# Mutating a nanobody against a Sphingomonas adhesin-like protein

The target is a surface-adhesin protein E-like domain-containing protein from an unclassified Sphingomonas.

Target sequence: MLMVAQDDNPWRKVATADTGAIWSVRANDLANEGEMNPVFWATADYSADRTVRVRSSKRRFAIDCAAATYQVLANIDYDPQGNVVDSTNEAANRYRHRPIAPETIGEELAKAACPTGKYGG

Starting nanobody, numbered sequentially: QVQLVESGGGLVQPGGSLRLSCAASGFTFISRIMGWFRQDPGKEREFVAALTKSGGNTAYADSVKGRFTISRDNAKNTLYLQMNNPKPEDTAVYYCARFQEGFDYEDIKDYGYWGQGTQVTVSS

The predicted pose of the binder on its target:
């Protein structure tokens, strides 16, 4: 779905974790529906998960859909007031293109980012 | 009120065995991926082992494969690490950890809750 007229780059909810955390992706980062190596921003809203100390996170991922691997390019954690309380950059994560583990929210995010039916193959 | 309490650490001879336990409370244990990490003085905390929600998938650090076994008893809300044939380099504080969310059981940043740790010392 492209929502250019009402919202130039909306967050699209893609998963609710077992913890209640809500994960969303930046819609325009995934506008190329055939992209087998998407790079995208995702957010997690932890407000329903009392077991997590930060309020929200913003993470940038690179996925290799055929290989089912990922790389974290950035991670930014926010407190309840919206202040940044932790962050990492692309250089720190560049070399860790790793297999996506089964039964994780990351697997759900990757399936949402990859072309329909193309995750893992 | 999430609590992870490790026990069973202590002194062990090389080639012996030791079983670590982690009593979990304050969350639905069966629905969570769990792991063990360890930290040697002066070093960063490192991955040891993880076990999935289903119990059907495990991961181990290369340094412990074939010697350590991770398991869980969901009726007792307890995670275990069976340490067989320990070596002096296995000396460390061992931490039970609950996976929060992410992609990778081996990534420390994907774990959101930690126990206080239990010391394991393998005599040289």
């Amino acid at each position: 779905m492209l929502m250019v007229a009402q919202d130039d780059n909306p967050w699209r909810k893609v998963a609710t974790a077992d913890t209640g955390a809500i994960w969303s992706v930046r819609a325009n980062d995934l506008a190329n529906e055939g992209e087998m190596n998407p790079v995208f921003w995702a957010t997690a809203d932890y407000s329903a998960d009392r077991t997590v100390r930060v309020r929200s996170s913003k993470r940038r991922f690179a996925i290799d859909c055929a290989a089912a691997t990922y790389q974290v390019l950035a991670n930014i954690d926010y407190d309840p007031q919206g202040n940044v309380v932790d962050s990492t950059n692309e250089a720190a994560n560049r070399y860790r293109h790793r297999p996506i583990a089964p039964e994780t929210i990351g697997e759900e995010l990757a399936k949402a980012a990859c072309p329909t039916g193309k995750y893992g193959g | 009120q999430v609590q992870l309490v490790e026990s069973g650490g202590g002194l062990v001879q090389p080639g012996g065995s030791l079983r670590l336990s982690c009593a979990a409370s304050g969350f639905t244990f069966i629905s969570r991926i769990m792991g063990w990490f360890r930290q040697d003085p002066g070093k960063e905390r490192e991955f040891v082992a993880a076990l999935t929600k289903s119990g059907g998938n495990t991961a181990y650090a290369d340094s412990v494969k074939g010697r350590f076994t991770i398991s869980r008893d969901n009726a007792k809300n307890t995670l275990y690490l069976q340490m067989n044939n320990p070596k002096p380099e296995d000396t460390a504080v061992y931490y039970c950890a609950r996976f929060q969310e992410g992609f990778d059981y081996e990534d420390i940043k994907d774990y959101g809750y930690w126990g206080q740790g239990t010391q394991v010392t393998v005599s040289s």

Every structure and binding effect described here comes from computation, not measurement.

## Round 1: Asp104Ser/Asp107Pro

Problem: After Asp104Ser/Asp107Pro in CDR3, is the binder predicted to bind the target more or less avidly?

Solution: More avidly, it seems. Binder Asp104 lies against target Tyr70 and forms a salt bridge with target Arg98. Serine gives up that charge pair but hydrogen-bonds to Tyr70. Binder Asp107 only grazes Tyr70, and proline makes no lasting contact, though its ring may stiffen the loop. Either mutation could be responsible, and both enter the running best.

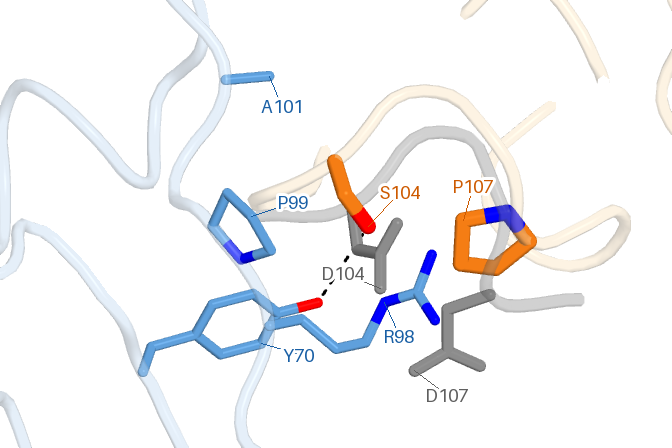
Asp104Ser/Asp107Pro near target Tyr70 and Arg98, with old side chains gray, new ones orange and target residues blue. In every panel, a dashed line is a polar contact in that particular model; the description keeps to bonds found in a majority of the models.

## Round 2: Ser104Trp/Tyr105Phe

Problem: Should we expect Ser104Trp/Tyr105Phe, in CDR3, to be a downgrade from the running best?

Solution: Yes, a large predicted downgrade. In the running best, binder Ser104 hydrogen-bonds to target Tyr70, while binder Tyr105 rests on target Ala101 and Thr104 and hydrogen-bonds to the backbone of target Pro102. The variant cannot be placed reliably, so its contacts are unknown. Tryptophan may be too bulky, and phenylalanine lacks tyrosine's hydroxyl. Neither is kept.

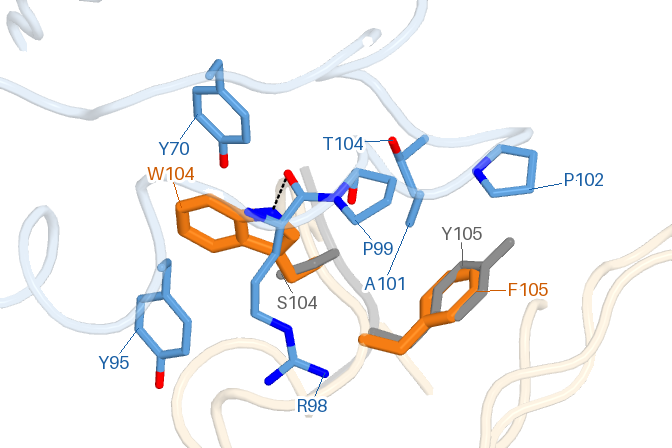
Ser104Trp/Tyr105Phe with target Tyr70, Ala101, Pro102 and Thr104.

## Round 3: Asn57Ser/Phe99Tyr

Problem: Rank Asn57Ser/Phe99Tyr against the running best: which is predicted to bind more strongly?

Solution: Neither; they look equivalent. In CDR2, binder Asn57 touches target Pro102 and hydrogen-bonds to target Glu103. The shorter serine only brushes Pro102, and binder Thr52 also loses its bond to Glu103. In CDR3, Tyr99 meets target Thr104 as phenylalanine does. The mutations may be harmless or may offset each other. The running best stands.

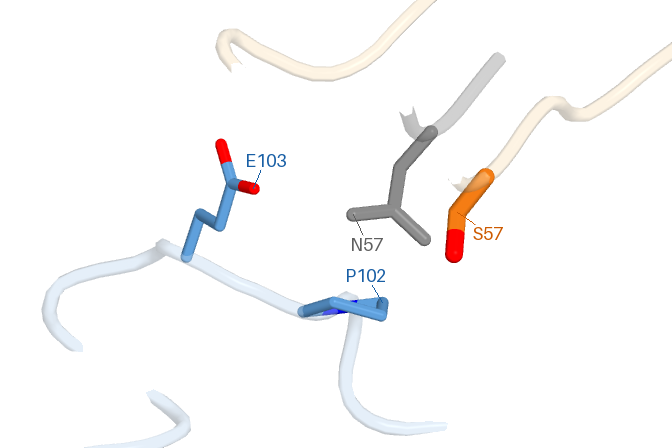
Asn57Ser beside target Pro102 and Glu103.

## Round 4: Ser31Leu/Gly56Arg

Problem: With Ser31Leu in CDR1 and Gly56Arg in CDR2, is modelled binding more or less avid?

Solution: More avid, it appears. Serine skims target Asp18, and leucine skims both Asp18 and Thr19. Glycine has no stable contact, whereas arginine just reaches target Glu103, whose negative charge may suit it.

The clearer change is at binder Arg32, which leaves Asp18 and gains a salt bridge with target Asp49 and a hydrogen bond to target Thr51. Binder Val2 also settles against Thr51, while binder Phe99 and Gln100 lose contacts. The benefit may therefore be indirect. Both mutations are carried forward.

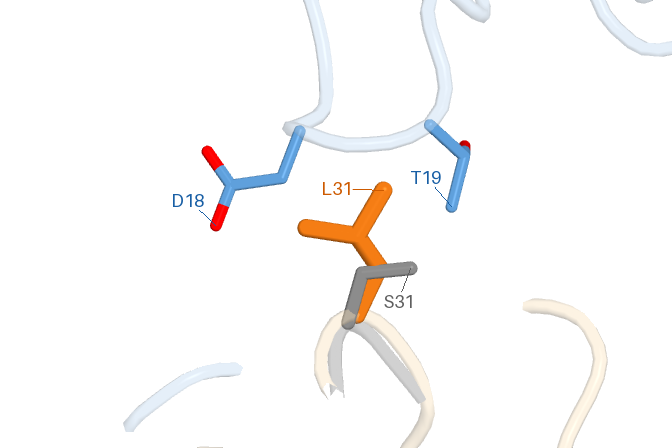
Ser31Leu near target Asp18 and Thr19, with the old binder superimposed on the new pose.

## Round 5: Arg56Tyr/Tyr105Met

Problem: We would like to know whether Arg56Tyr/Tyr105Met is a predicted downgrade from the running best.

Solution: Yes, a severe one. Tyrosine at binder position 56 loses arginine's faint contact with target Glu103. Binder Met105 still touches target Ala101 but loses target Thr104 and the hydrogen bond to the Pro102 backbone. As in round 2, removing Tyr105 accompanies a steep fall, suggesting that its hydroxyl matters, although neither round isolates it. Both mutations are dropped.

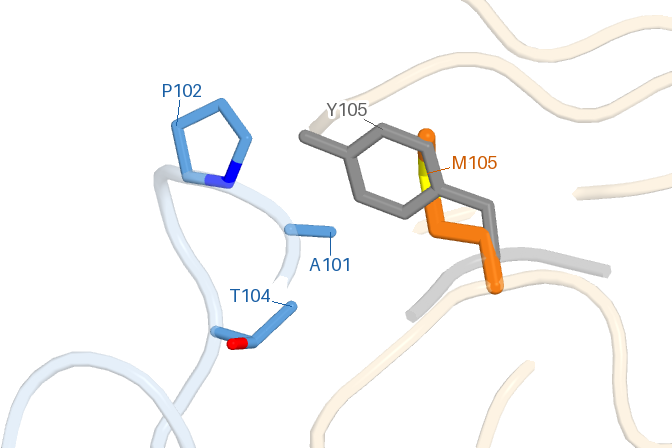
Tyr105Met against target Ala101, Pro102 and Thr104.

## Round 6: Phe99Tyr/Lys109Glu

Problem: Which is expected to bind more strongly, the CDR3 variant Phe99Tyr/Lys109Glu or the running best?

Solution: The variant appears stronger. Binder Phe99 has no steady contact at this stage, and tyrosine only grazes target Thr104. Neither lysine nor glutamate at binder position 109 engages the target, so the contacts do not explain the gain. The charge reversal might act at a distance or on the loop's shape. Both mutations join the running best.

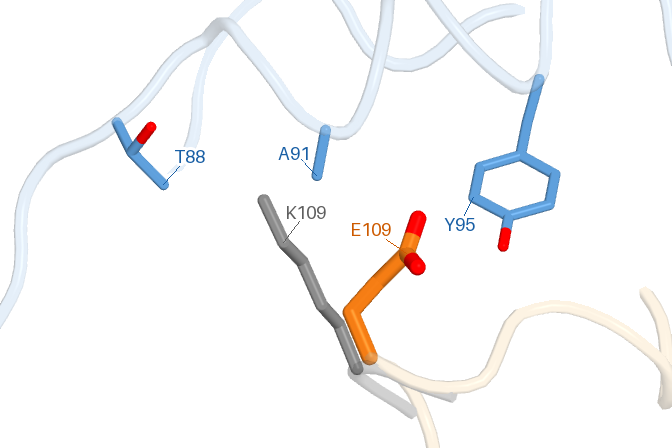
Lys109Glu with target Thr88, Ala91 and Tyr95.

## Round 7: Leu31Ser/Asp110Tyr

Problem: After Leu31Ser/Asp110Tyr, does the binder hold the target more or less avidly in the prediction?

Solution: Less avidly, it seems. Binder Leu31, which by now sits against target Asp18, gives way to a serine that hardly reaches it. In CDR3, Asp110 lies at the edge of contact with target Arg59. Tyrosine instead hydrogen-bonds to target Tyr70, while binder Tyr113 loses touch with target Arg53. The new bond may not repay the lost packing and charge attraction. Neither mutation stays.

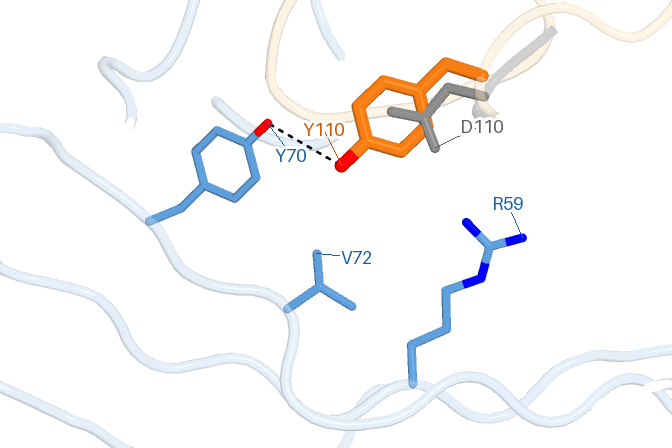
Asp110Tyr among target Arg59, Tyr70 and Val72.

## Round 8: Asn57Ser/Ile108Glu

Problem: Should Asn57Ser/Ile108Glu be considered a downgrade in predicted binding?

Solution: Yes, a substantial downgrade. Binder Ser57 again gives up the bond to target Glu103 and most contact with Pro102. CDR3 position 108 has no stable target contact as isoleucine or glutamate. Despite a few new contacts elsewhere, binder Arg32 loses target Asp49 and Thr51, and binder Val2 slips off Thr51. These distant losses suggest a shifted pose. The pair is set aside.

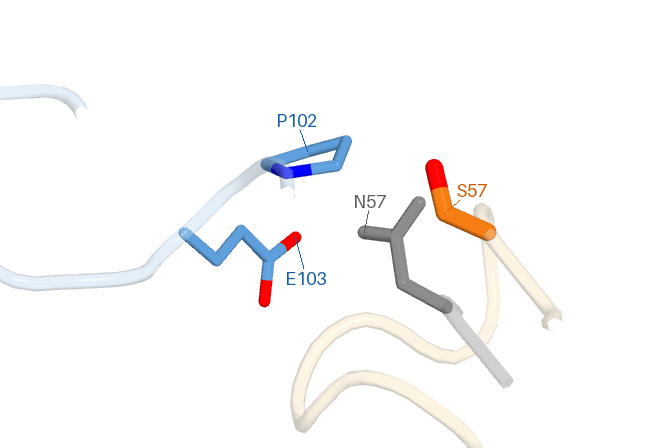
Asn57Ser next to target Pro102 and Glu103.

## Round 9: Asn57Ser/Asp110Tyr

Problem: Rank Asn57Ser/Asp110Tyr against the running best: which has the stronger modelled binding?

Solution: The running best, by a wide margin. Binder Tyr110 leaves target Arg59 to press against and hydrogen-bond with target Tyr70, and binder Tyr113 again loses target Arg53. Binder Ser57 lacks asparagine's bond to target Glu103. Given the tie in round 3, any cost of Asn57Ser seems to depend on the mutations around it. The running best is retained.

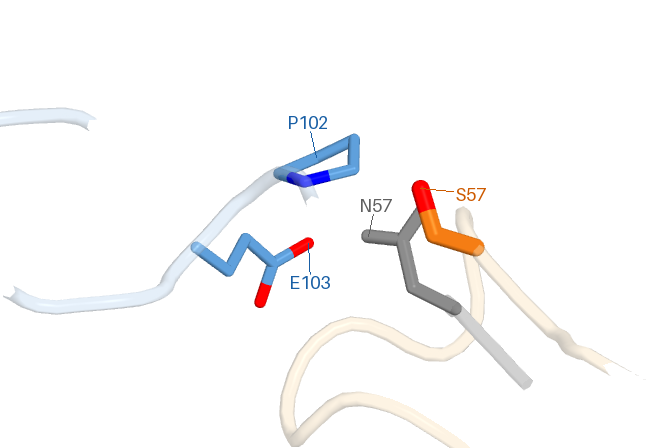
Asn57Ser alongside target Pro102 and Glu103.

## Round 10: Thr52Ser/Asn57Ser

Problem: With Thr52Ser/Asn57Ser in CDR2, should we expect more or less avid binding?

Solution: Less avid, the prediction says. Binder Ser52 preserves threonine's hydrogen bond and packing with target Glu103. Binder Ser57 keeps target Pro102 but not the bond to Glu103. Although binder Lys53 gains contact with Glu103, binder Arg32 and Val2 suffer the same losses as in round 8, which may outweigh it. Neither serine is adopted.

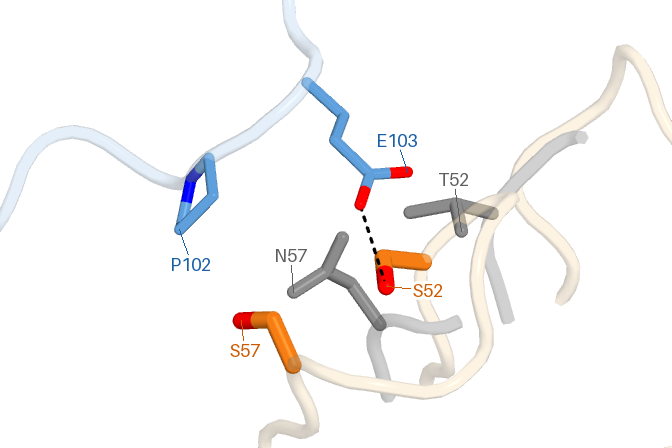
Thr52Ser/Asn57Ser at target Pro102 and Glu103.

## Round 11: Thr52Ser/Asp110Tyr

Problem: Is Thr52Ser/Asp110Tyr a downgrade from the running best in computed binding?

Solution: Yes, a downgrade. Binder Ser52 holds target Glu103 as threonine does, binder Lys53 adds hydrogen bonds there, and binder Tyr110 trades its slight contact with target Arg59 for a bond and packing with Tyr70. The interface looks richer, so the contacts leave the decline unexplained. The running best is unchanged.

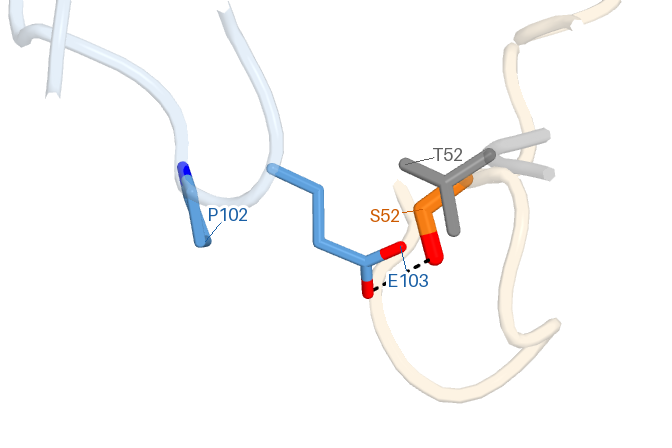
Thr52Ser beside target Pro102 and Glu103.

## Round 12: Leu31Ser/Thr52Ser

Problem: Between Leu31Ser/Thr52Ser and the running best, which is predicted to bind more strongly?

Solution: The running best. Binder Ser52 again keeps target Glu103, but Ser31 loses most of leucine's contact with target Asp18. Neighboring binder Arg32 lets go of target Asp49 and Thr51, and binder Tyr113 leaves target Arg53. Leucine may help position Arg32, though round 7 removes it without that loss. Both mutations are discarded.

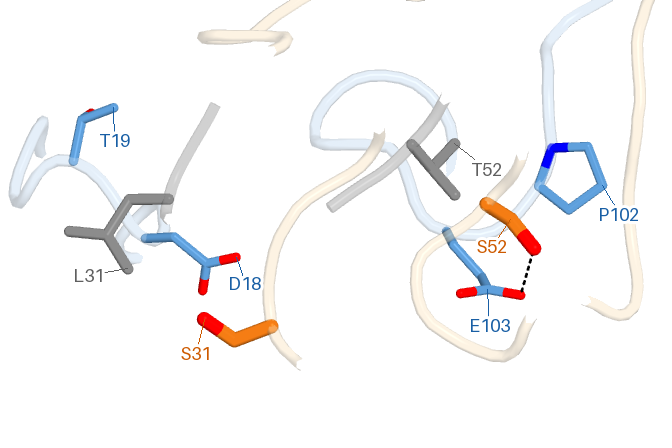
Leu31Ser/Thr52Ser with target Asp18, Thr19, Pro102 and Glu103.

## Round 13: Ile108Glu/Asp110Tyr

Problem: After Ile108Glu/Asp110Tyr in CDR3, is predicted binding more or less avid?

Solution: Less avid, apparently. Binder Glu108, like isoleucine, makes no lasting contact, and Tyr110 once more engages target Tyr70 in place of Arg59. Binder Glu101 gains a hydrogen bond to target Tyr46, but binder Pro107 loses the contact it has acquired with target Arg98. Asp110Tyr fares worse with every partner tried, suggesting that aspartate better suits this spot near an arginine. Neither mutation is kept.

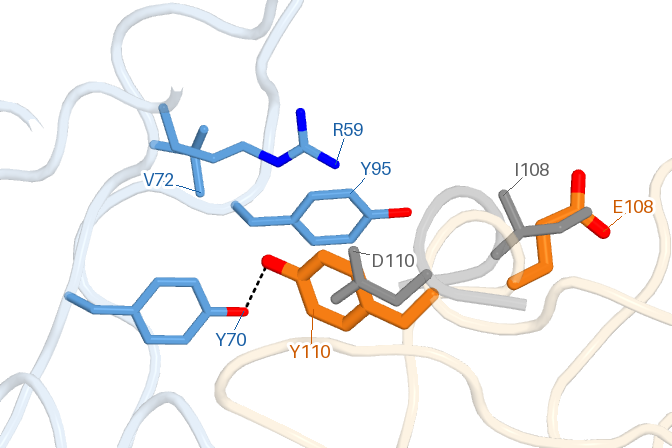
Ile108Glu/Asp110Tyr near target Arg59, Tyr70, Val72 and Tyr95.

## Round 14: Glu101Ser/Pro107Lys

Problem: Would we expect the CDR3 variant Glu101Ser/Pro107Lys to be a downgrade from the running best?

Solution: Yes, a steep predicted downgrade. Binder Glu101 hydrogen-bonds to target Trp23 and lies against both Trp23 and Ile105; the short serine keeps only Ile105. Binder Lys107 gives up proline's contact with target Arg98 and brings a positive charge close to target Arg94. Binder Arg32 also loses its salt bridge to target Asp49. Lost reach and charge repulsion could both contribute. The variant is dropped.

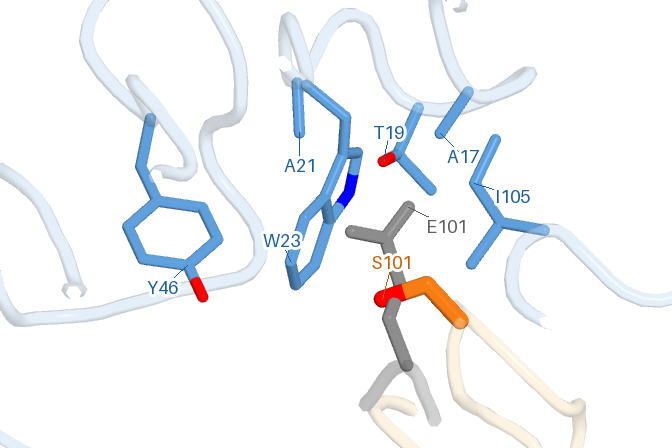
Glu101Ser amid target Thr19, Trp23, Tyr46 and Ile105.

## Round 15: Arg32Ser/Phe103Met

Problem: Rank Arg32Ser/Phe103Met against the running best: which binds more strongly in the prediction?

Solution: The running best, by far. In CDR1, serine loses all of Arg32's contacts with target Thr19, Asp49 and Thr51. In CDR3, Phe103 fills a largely hydrophobic pocket formed by target Phe61, Ile63, Tyr70, Ile100, Gly106 and Leu109. Methionine keeps the backbone hydrogen bond to target Ala101 but loses Ile63, Ile100 and Leu109, probably because it fills the space less well than a ring. Both sites lose contacts, so their costs cannot be separated. Neither mutation is carried forward.

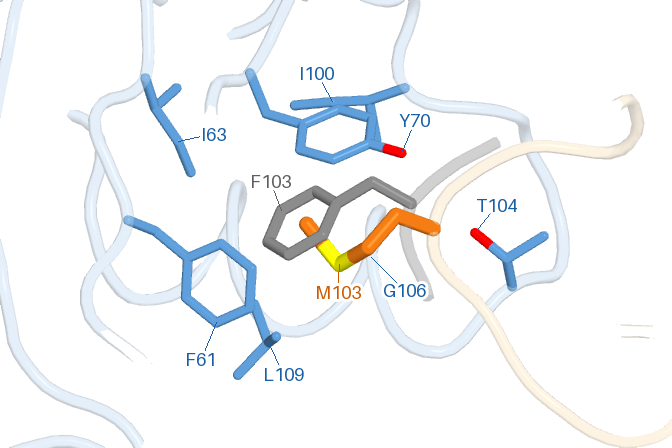
Phe103Met among target Phe61, Ile63, Tyr70, Ile100, Gly106 and Leu109.

## Ser31Leu/Gly56Arg/Phe99Tyr/Asp104Ser/Asp107Pro/Lys109Glu

The overall best is the round 6 design, which carries these six mutations. It is predicted to bind far better than the starting nanobody, with a confidently modelled interface.

Final sequence: QVQLVESGGGLVQPGGSLRLSCAASGFTFILRIMGWFRQDPGKEREFVAALTKSGRNTAYADSVKGRFTISRDNAKNTLYLQMNNPKPEDTAVYYCARYQEGFSYEPIEDYGYWGQGTQVTVSS

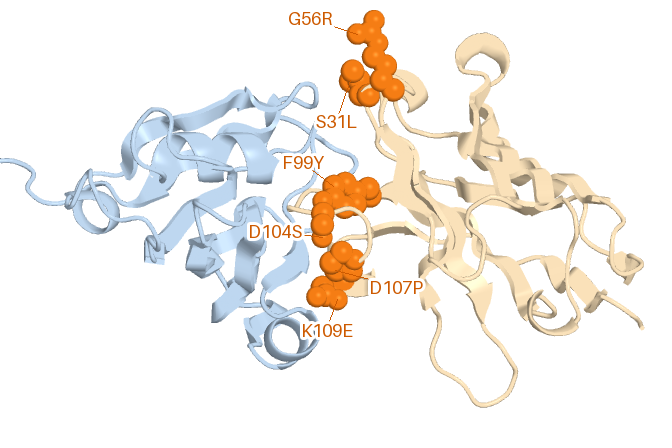
The final complex, with the target pale blue, the binder pale orange and side chains that differ from the start as orange spheres.

The predictions favor a CDR3 with aromatic Phe103 in the target's hydrophobic pocket, long polar Glu101 reaching target Trp23, small Ser104 beside target Tyr70, and Tyr105 bonding to the target's Pro102 backbone. They favor positive charges facing the target's aspartates: binder Arg32 at Asp49 and binder Lys53 at Asp18, which binder Leu31 also touches. Target Glu103 suits hydrogen-bond donors, supplied by binder Thr52, Ser54 and Asn57, while target Thr51 takes hydrogen bonds from binder Arg32, Arg98 and Tyr113.

With the caution that every mutation is tested in a pair, the predictions disfavor bulky aromatics at binder positions 104 and 110, lysine at 107, glutamate at 108, replacing Tyr105 or Phe103, and shortening binder residues 31, 32, 52, 57 or 101 to serine.